The binder covers a surface of a bacterial HigA family protein where the N-terminal loop meets several helices, bringing hydrophobic side chains together with glutamates, serines and asparagines.

The target sequence is: MKMHNPPHVGEIINETLIESNLDIATCANMLNAELSFTQQLVNGQININAELAEKLSRRLGSSPNFWLNIQNNHIKNLTE

The starting design, a 66-residue minibinder, is: NEENAAGRAARRRRLSRVFRRILMRLLIQLTQQLRELESSPDPEANRRAIESIKPQIKNIMEQLAQ

Predicted starting complex, target first:
Amino acid sequence: MKMHNPPHVGEIINETLIESNLDIATCANMLNAELSFTQQLVNGQININAELAEKLSRRLGSSPNFWLNIQNNHIKNLTE
Amino acid sequence: NEENAAGRAARRRRLSRVFRRILMRLLIQLTQQLRELESSPDPEANRRAIESIKPQIKNIMEQLAQ
């Protein structure tokens, strides 16, 4: 498994899709989101907020805090 | 099938199993990395890497405890 250390949220989402045998279009439907937005999210181009973290937790798993912590750990290590 | 309630429920169960497996692999990798860094002759030279890894381990362990 090859990710940034710390990974961004999109890498965790993408790995989950690959191992679950789900494509990006199915992910977009699960998130009730546009395909382009979902692609940007998976590519790490979207900073998630609490609402999106809650949606990710319900649709992909874990908790809203898990997703927000992934993002915060990644961001902390970009600026250092 | 994947559009009906039974198919959606099966997908959610598969996602839950996959997600937990991903987290366990990350935890194993990060725990091994931390052990290596802390066992080095000069752990203070590795302080930033150790400080980056510890919150990641904490986050994963908290999720797996649920």

All structures and binding changes here are computed predictions, not measurements. Each mutant changes the binder and is compared with the working design, the best one so far.

Should F19D be avoided? In the binder's first helix, Phe19 rests against target Ile12, Gly61, Ser62, Phe66 and Trp67. Yes, predicted binding drops sharply. The mutant cannot be placed reliably on the target, probably because a short, charged aspartate is costly to bury in this largely hydrophobic patch.

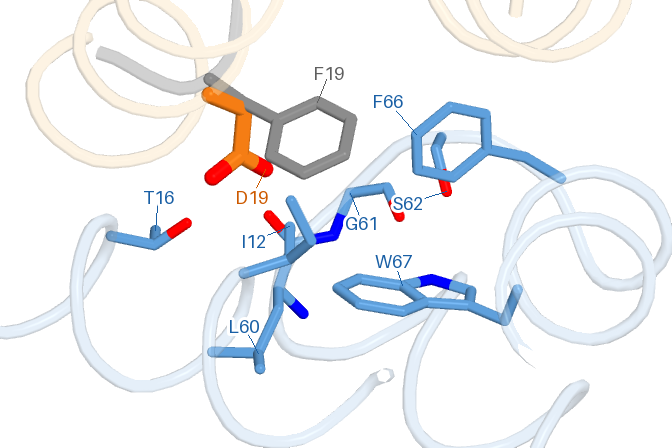
F19D is overlaid on the earlier pose near target Ile12, Phe66 and Trp67, with the old side chain gray, the new one orange and target residues blue. Dashes in these pictures mark polar contacts in a single prediction; the discussion ignores those that don't recur across predictions.

What verdict would you give Q63E? In the second helix, Gln63 lies against target Ser62 and Phe66. Favourable: predicted binding rises, and the change is kept. Glu63 retains both contacts and adds a hydrogen bond to Ser62, while binder Ile53 reaches target Pro6. A carboxylate is plausibly a better partner than an amide for the serine.

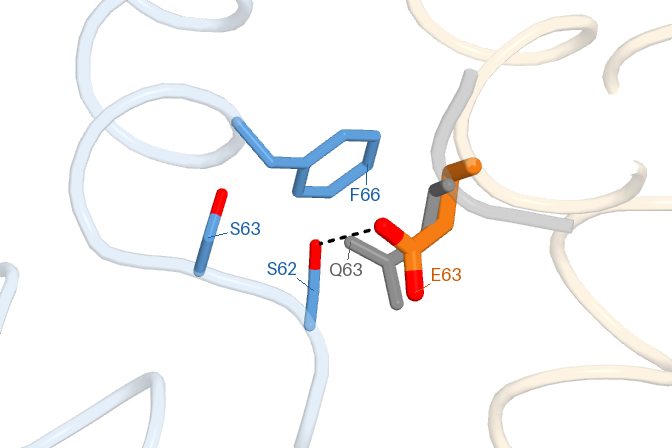
Q63E is shown with target Ser62, Ser63 and Phe66.

Does V18K tend to improve or spoil binding? Val18 sits against target Thr16 and Glu19. It is predicted to spoil it badly. Lys18 only grazes target Glu19 and Ser20, and binder Leu15 loses target Leu22 and Met30. Despite the nearby acid, this position seems to need compact packing more than positive charge.

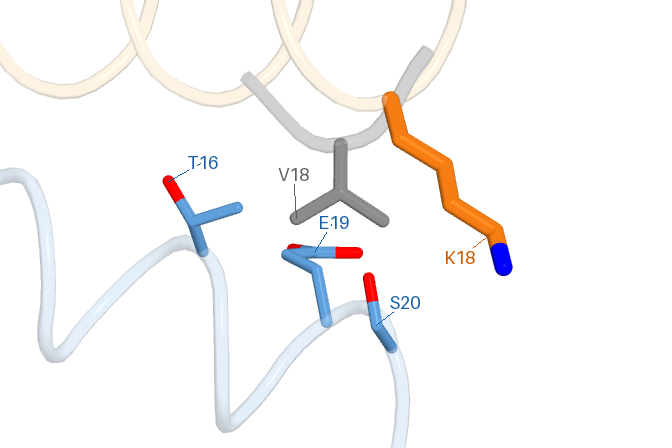
V18K is shown with target Thr16, Glu19 and Ser20.

Is the L15H mutant predicted to be the better binder? Leu15 nestles among target Leu22, Met30 and Leu60. No, it is predicted to be far worse. His15 merely brushes target Arg59, and binder Val18 and Phe19 also lose packing. A polar ring is probably a poor match for this oily cluster.

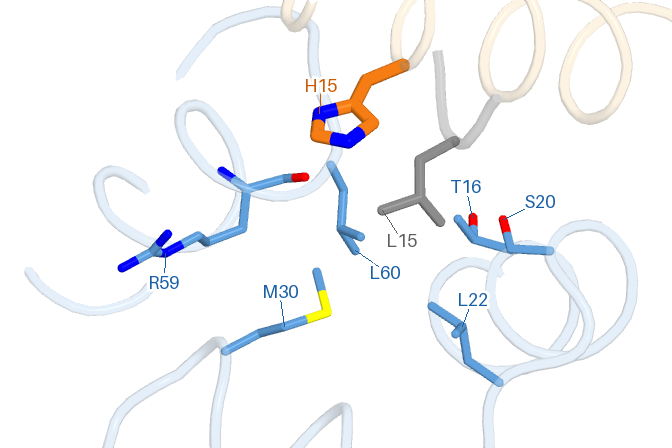
L15H appears beside target Leu22, Met30, Arg59 and Leu60.

Would E63K be expected to raise or lower binding? Glu63 hydrogen-bonds to target Ser62 and touches Phe66. Lower it, most likely, and by a lot. No dependable bound arrangement emerges. Lysine reverses the charge and cannot accept a side-chain hydrogen bond, which may undo the pairing with Ser62.

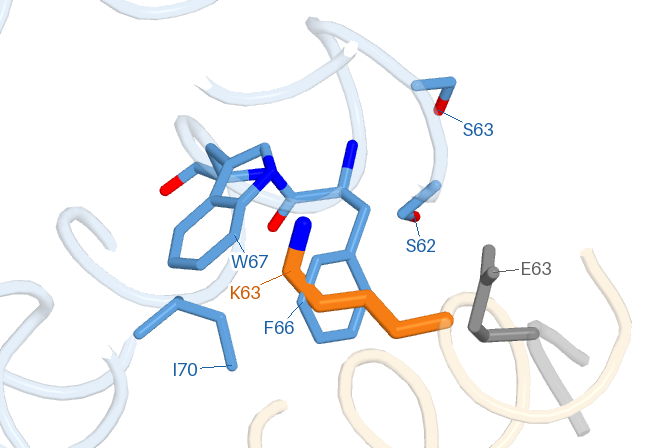
E63K is overlaid on the earlier pose near target Ser62, Phe66 and Trp67.

Should Q33T be avoided? Gln33, in the first helix, only skims target Asn5. No, it boosts predicted binding and joins Q63E in the working design. Thr33 also just skims Asn5, but binder Leu30 gains target Pro6, the backbone of binder Ala49 bonds to target Asn77, and binder Ile53 shifts from Pro6 to Asn5. The benefit looks indirect, perhaps a resettling of the helices.

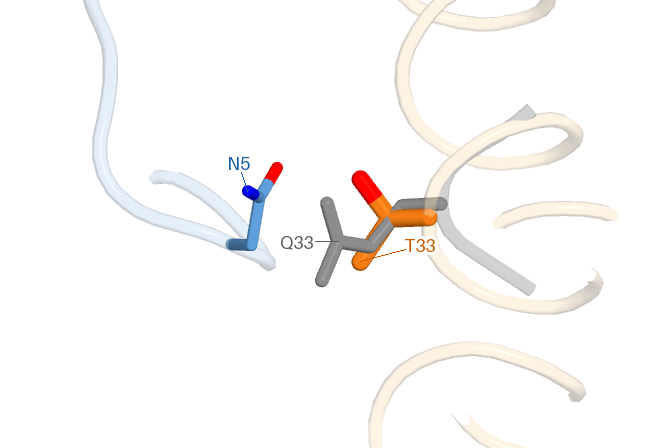
Q33T is shown beside target Asn5.

How would you judge I22S/R48S/I53R? Ile22 meets target Glu15 and Thr16, Arg48 touches target Lys76 and bonds to the Asn77 backbone, and Ile53 contacts target Asn5. Unfavourable: predicted binding falls steeply. Ser22 keeps its neighbours and bonds to the Glu15 backbone, Ser48 has no lasting partner, and Arg53 meets target His4 and bonds to the Asn5 backbone. Binder Leu15 and Phe19 lose some hydrophobic packing, which may outweigh the new bonds, but no single change can be blamed.

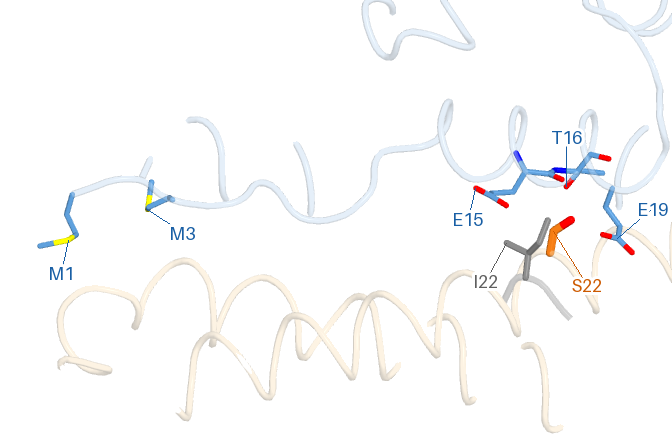
I22S is shown with target Glu15, Thr16 and Glu19.

Is A49L likely to improve or spoil binding? Ala49 reaches target Asn77 through a backbone hydrogen bond. It seems to do neither in the prediction, so alanine stays. Leu49 keeps that bond and leans on target Asn5 and Asn77, but binder Ile53 loses Asn5 and binder Leu30 loses target Pro6. The gains and losses may simply cancel.

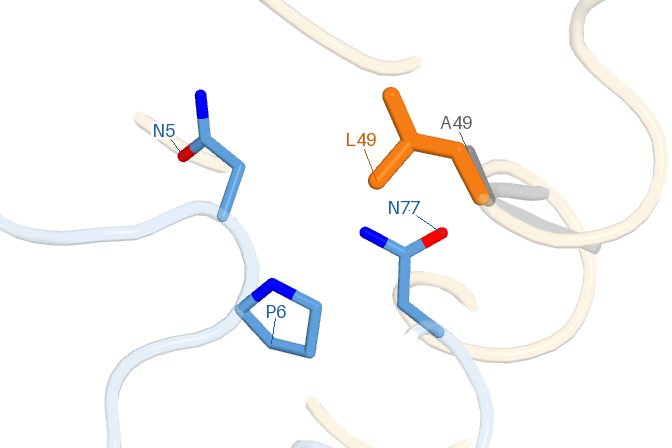
A49L appears with target Asn5, Pro6 and Asn77.

Does Q29E make a better predicted binder? Gln29 hydrogen-bonds to target Asn5 in the N-terminal loop. No, a much worse one. Glu29 instead lies against target Met1 and bonds to its backbone, while binder Leu30 and Arg48 lose contacts. Drawing a charge partly out of water could be costly, though the contacts alone do not explain so large a drop.

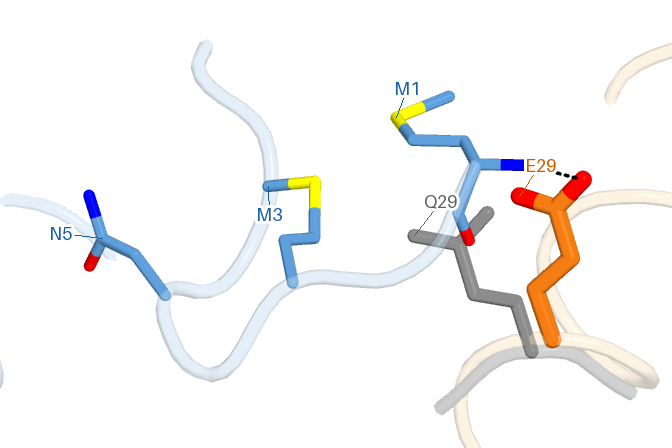
Q29E is shown with target Met1, Met3 and Asn5.

Relative to the working design, would I22H raise or lower binding? Ile22 presses against target Glu15 and Thr16. It is expected to lower it greatly. His22 keeps Glu15 but trades Thr16 for target Ile12, and binder Leu30 and Arg48 again lose packing. A flat, polar ring probably fits this target helix less well than a branched hydrocarbon.

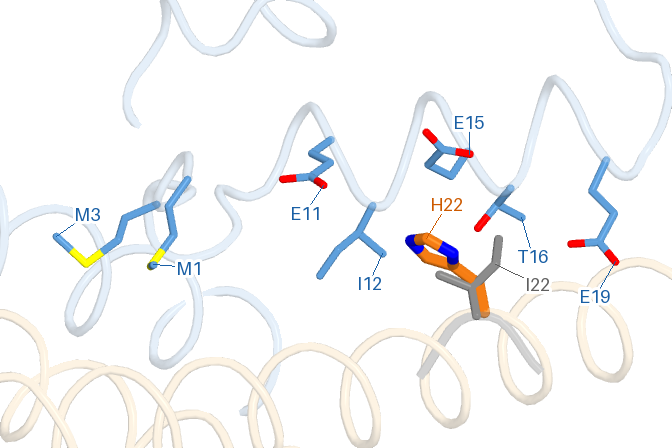
I22H appears among target Ile12, Glu15, Thr16 and Glu19.

Is Q56F a change to avoid? Gln56 contacts target Pro6, Ile70 and Asn73, hydrogen-bonding to Asn73 and the Ile70 backbone. Yes, modelled binding drops heavily. Phe56 touches target Pro6, Pro7 and Ile70 but makes neither bond, and binder Arg48 and Ala49 lose contacts with target Asn77. A bulky ring with no polar group seems ill suited to this spot.

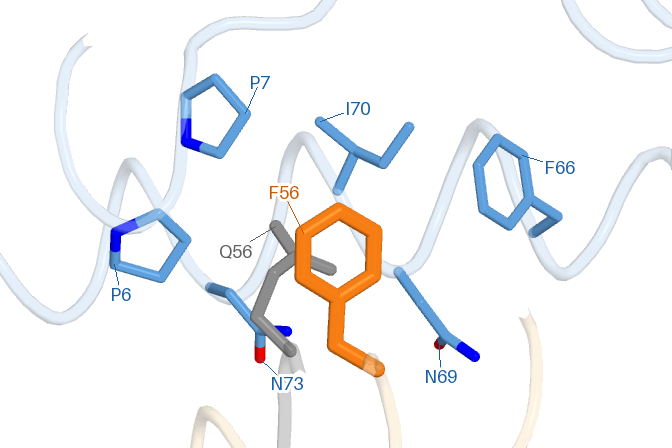
Q56F is shown with target Pro6, Pro7, Ile70 and Asn73.

What is your verdict on L30F? Leu30 lies along target Asn5 and Pro6. Unfavourable: computed binding goes far down. Phe30 contacts target Pro7 instead, and the binder's second helix loses contacts with target Lys76 and Asn77. The larger, rigid ring may disturb how the binder sits against the loop.

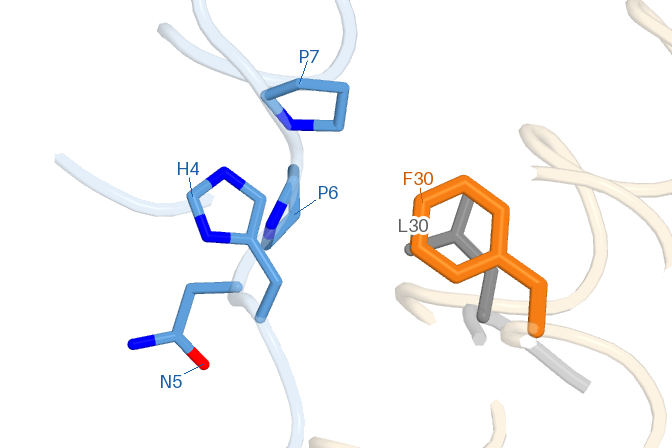
L30F appears beside target His4, Asn5, Pro6 and Pro7.

Would I53L tend to help or harm binding? Ile53 rests on target Asn5. It is predicted to harm it. Leu53 touches both Asn5 and target Pro6, while binder Leu30 loses Pro6 and binder Ala49 loses its bond to target Asn77. New hydrogen bonds form elsewhere, however, so the contacts give no clear reason why this change in branching hurts.

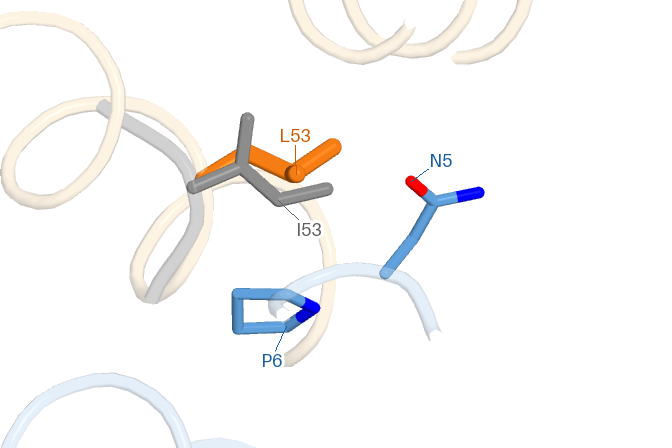
I53L is shown with target Asn5 and Pro6.

Is V18I/I22V/L26I predicted to bind better? Val18 touches target Thr16 and Glu19, Ile22 touches target Glu15 and Thr16, and Leu26 touches target Met1, Pro7 and Ile12. No, it is predicted to be comparable, and it is not kept. On the target, Ile18 now meets Glu19 and Ser20, Val22 meets Glu15, and Ile26 meets Met3, Pro7 and Ile12. These binder side chains all remain branched and hydrophobic, which probably explains the tolerance.

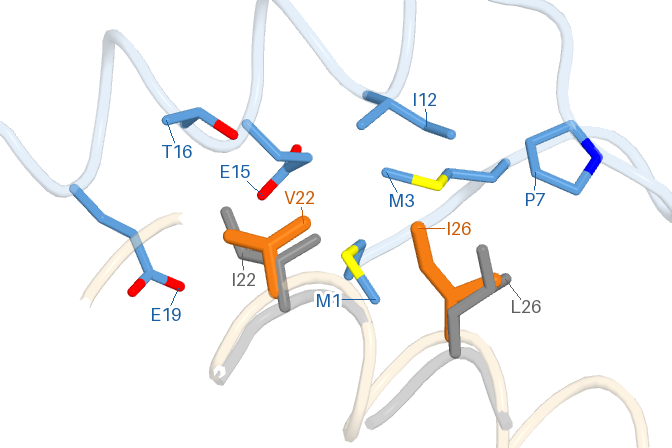
L26I and I22V are shown with target Met3, Pro7, Ile12 and Glu15.

Would you expect E63L to raise or lower binding? Glu63 sits against target Phe66 and hydrogen-bonds to Ser62. The prediction is that it lowers it severely. The mutant finds no trustworthy placement on the target. With lysine also faring badly, this position appears to need a hydrogen-bond acceptor, even with an aromatic ring next door.

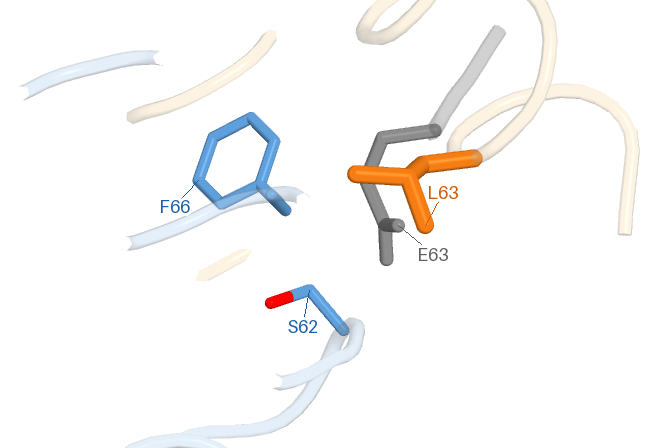
E63L appears beside target Ser62 and Phe66.

Should one steer clear of L23V? Leu23 leans on target Phe66. Yes, predicted binding falls a long way. Val23 hardly reaches the ring, and binder Leu30 and Arg48 lose packing too. Valine is still hydrophobic, but it is probably too short to fill the gap.

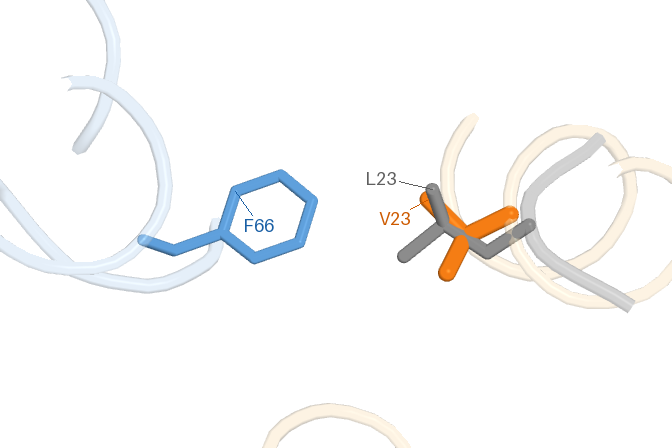
L23V is shown with target Phe66.

What verdict does R25Y/L26W/Q29V deserve? Arg25 forms a salt bridge with target Glu19, Leu26 contacts target Met1, Pro7 and Ile12, and Gln29 bonds to target Asn5. Neutral: predicted binding is flat, and the working design stands. Tyr25 has no consistent partner, Trp26 touches target Pro7 and hydrogen-bonds to Glu15, and Val29 meets target His4. Binder Thr33 and Leu37 also reach target Met3, so new packing along the loop may offset the lost polar contacts.

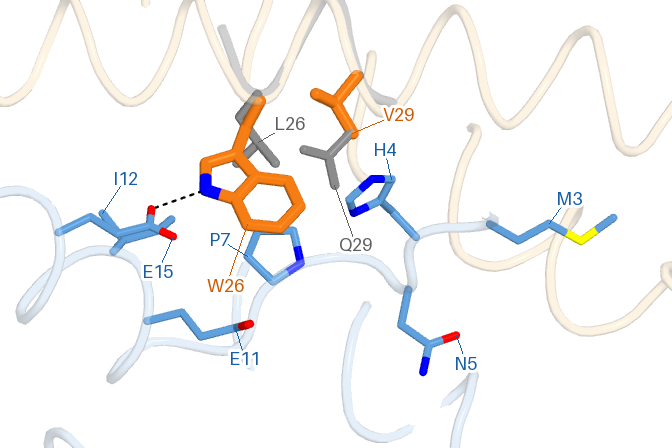
L26W and Q29V appear with target His4, Asn5, Pro7 and Glu15.

Does L26I/Q56S/N59L tend to improve or spoil binding? Leu26 touches target Met1, Pro7 and Ile12, Gln56 bonds to target Asn73 and the Ile70 backbone, and Asn59 bonds to target Asn69 and the Phe66 backbone. It is predicted to improve it, and all three changes are kept. Ile26 meets target Met1, Met3 and Ile12, Ser56 preserves the Asn73 bond, and Leu59 lies across target Phe66, Asn69 and Ile70. Binder Ile60 also gains Ile70. Fuller hydrophobic coverage of this target helix is a plausible reason, though no change can be credited alone.

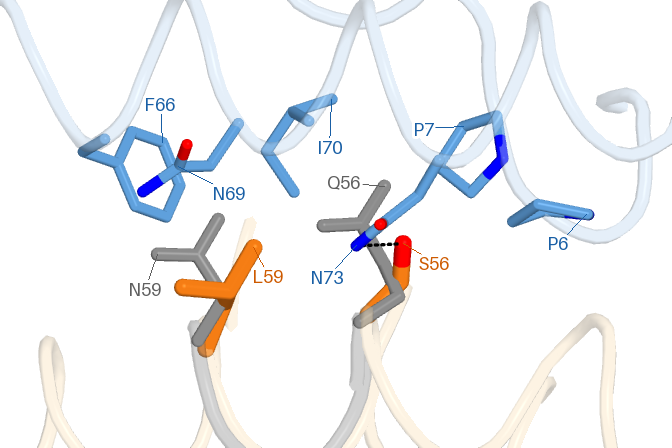
Q56S and N59L are shown with target Phe66, Asn69, Ile70 and Asn73.

The best design overall carries L26I/Q33T/Q56S/N59L/Q63E and is predicted to bind far better than the start, with a confidently modelled interface.

Its sequence is: NEENAAGRAARRRRLSRVFRRILMRILIQLTQTLRELESSPDPEANRRAIESIKPSIKLIMEELAQ

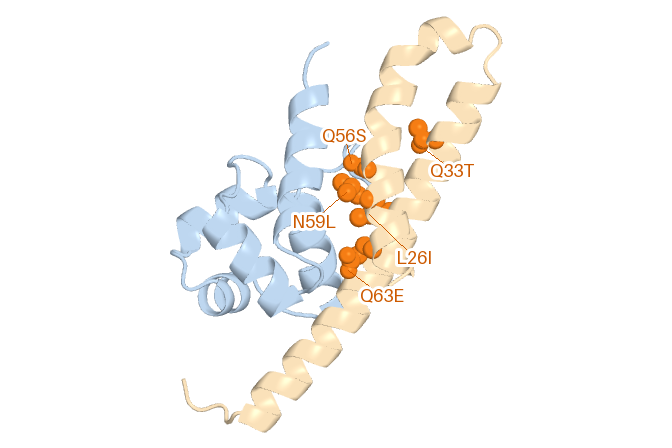
The final complex shows the target in pale blue and the binder in pale orange, with side chains that differ from the start as orange spheres.

For this target, the predictions favour a hydrophobic stripe along the binder's first helix: Leu15 against target Leu22, Met30 and Leu60, Phe19 against target Ile12 and Trp67, and Leu23 long enough to reach target Phe66. Branched hydrocarbon side chains suit binder positions 18, 22 and 26, with Arg21 and Arg25 alongside pairing with target Glu19. Near the target's N-terminal loop, the favoured binder residues are leucine at 30, threonine at 33 and isoleucine at 53.

On the second helix, they favour glutamate at 63 to bond with target Ser62 and a polar side chain at 56 to bond with target Asn73, with Ser56 and Leu59 supported only as part of a combined change. They argue against charged or polar replacements at binder positions 15, 18, 19 and 22, a shorter side chain at 23, glutamate at 29, phenylalanine at 30 or 56, and lysine or leucine at 63.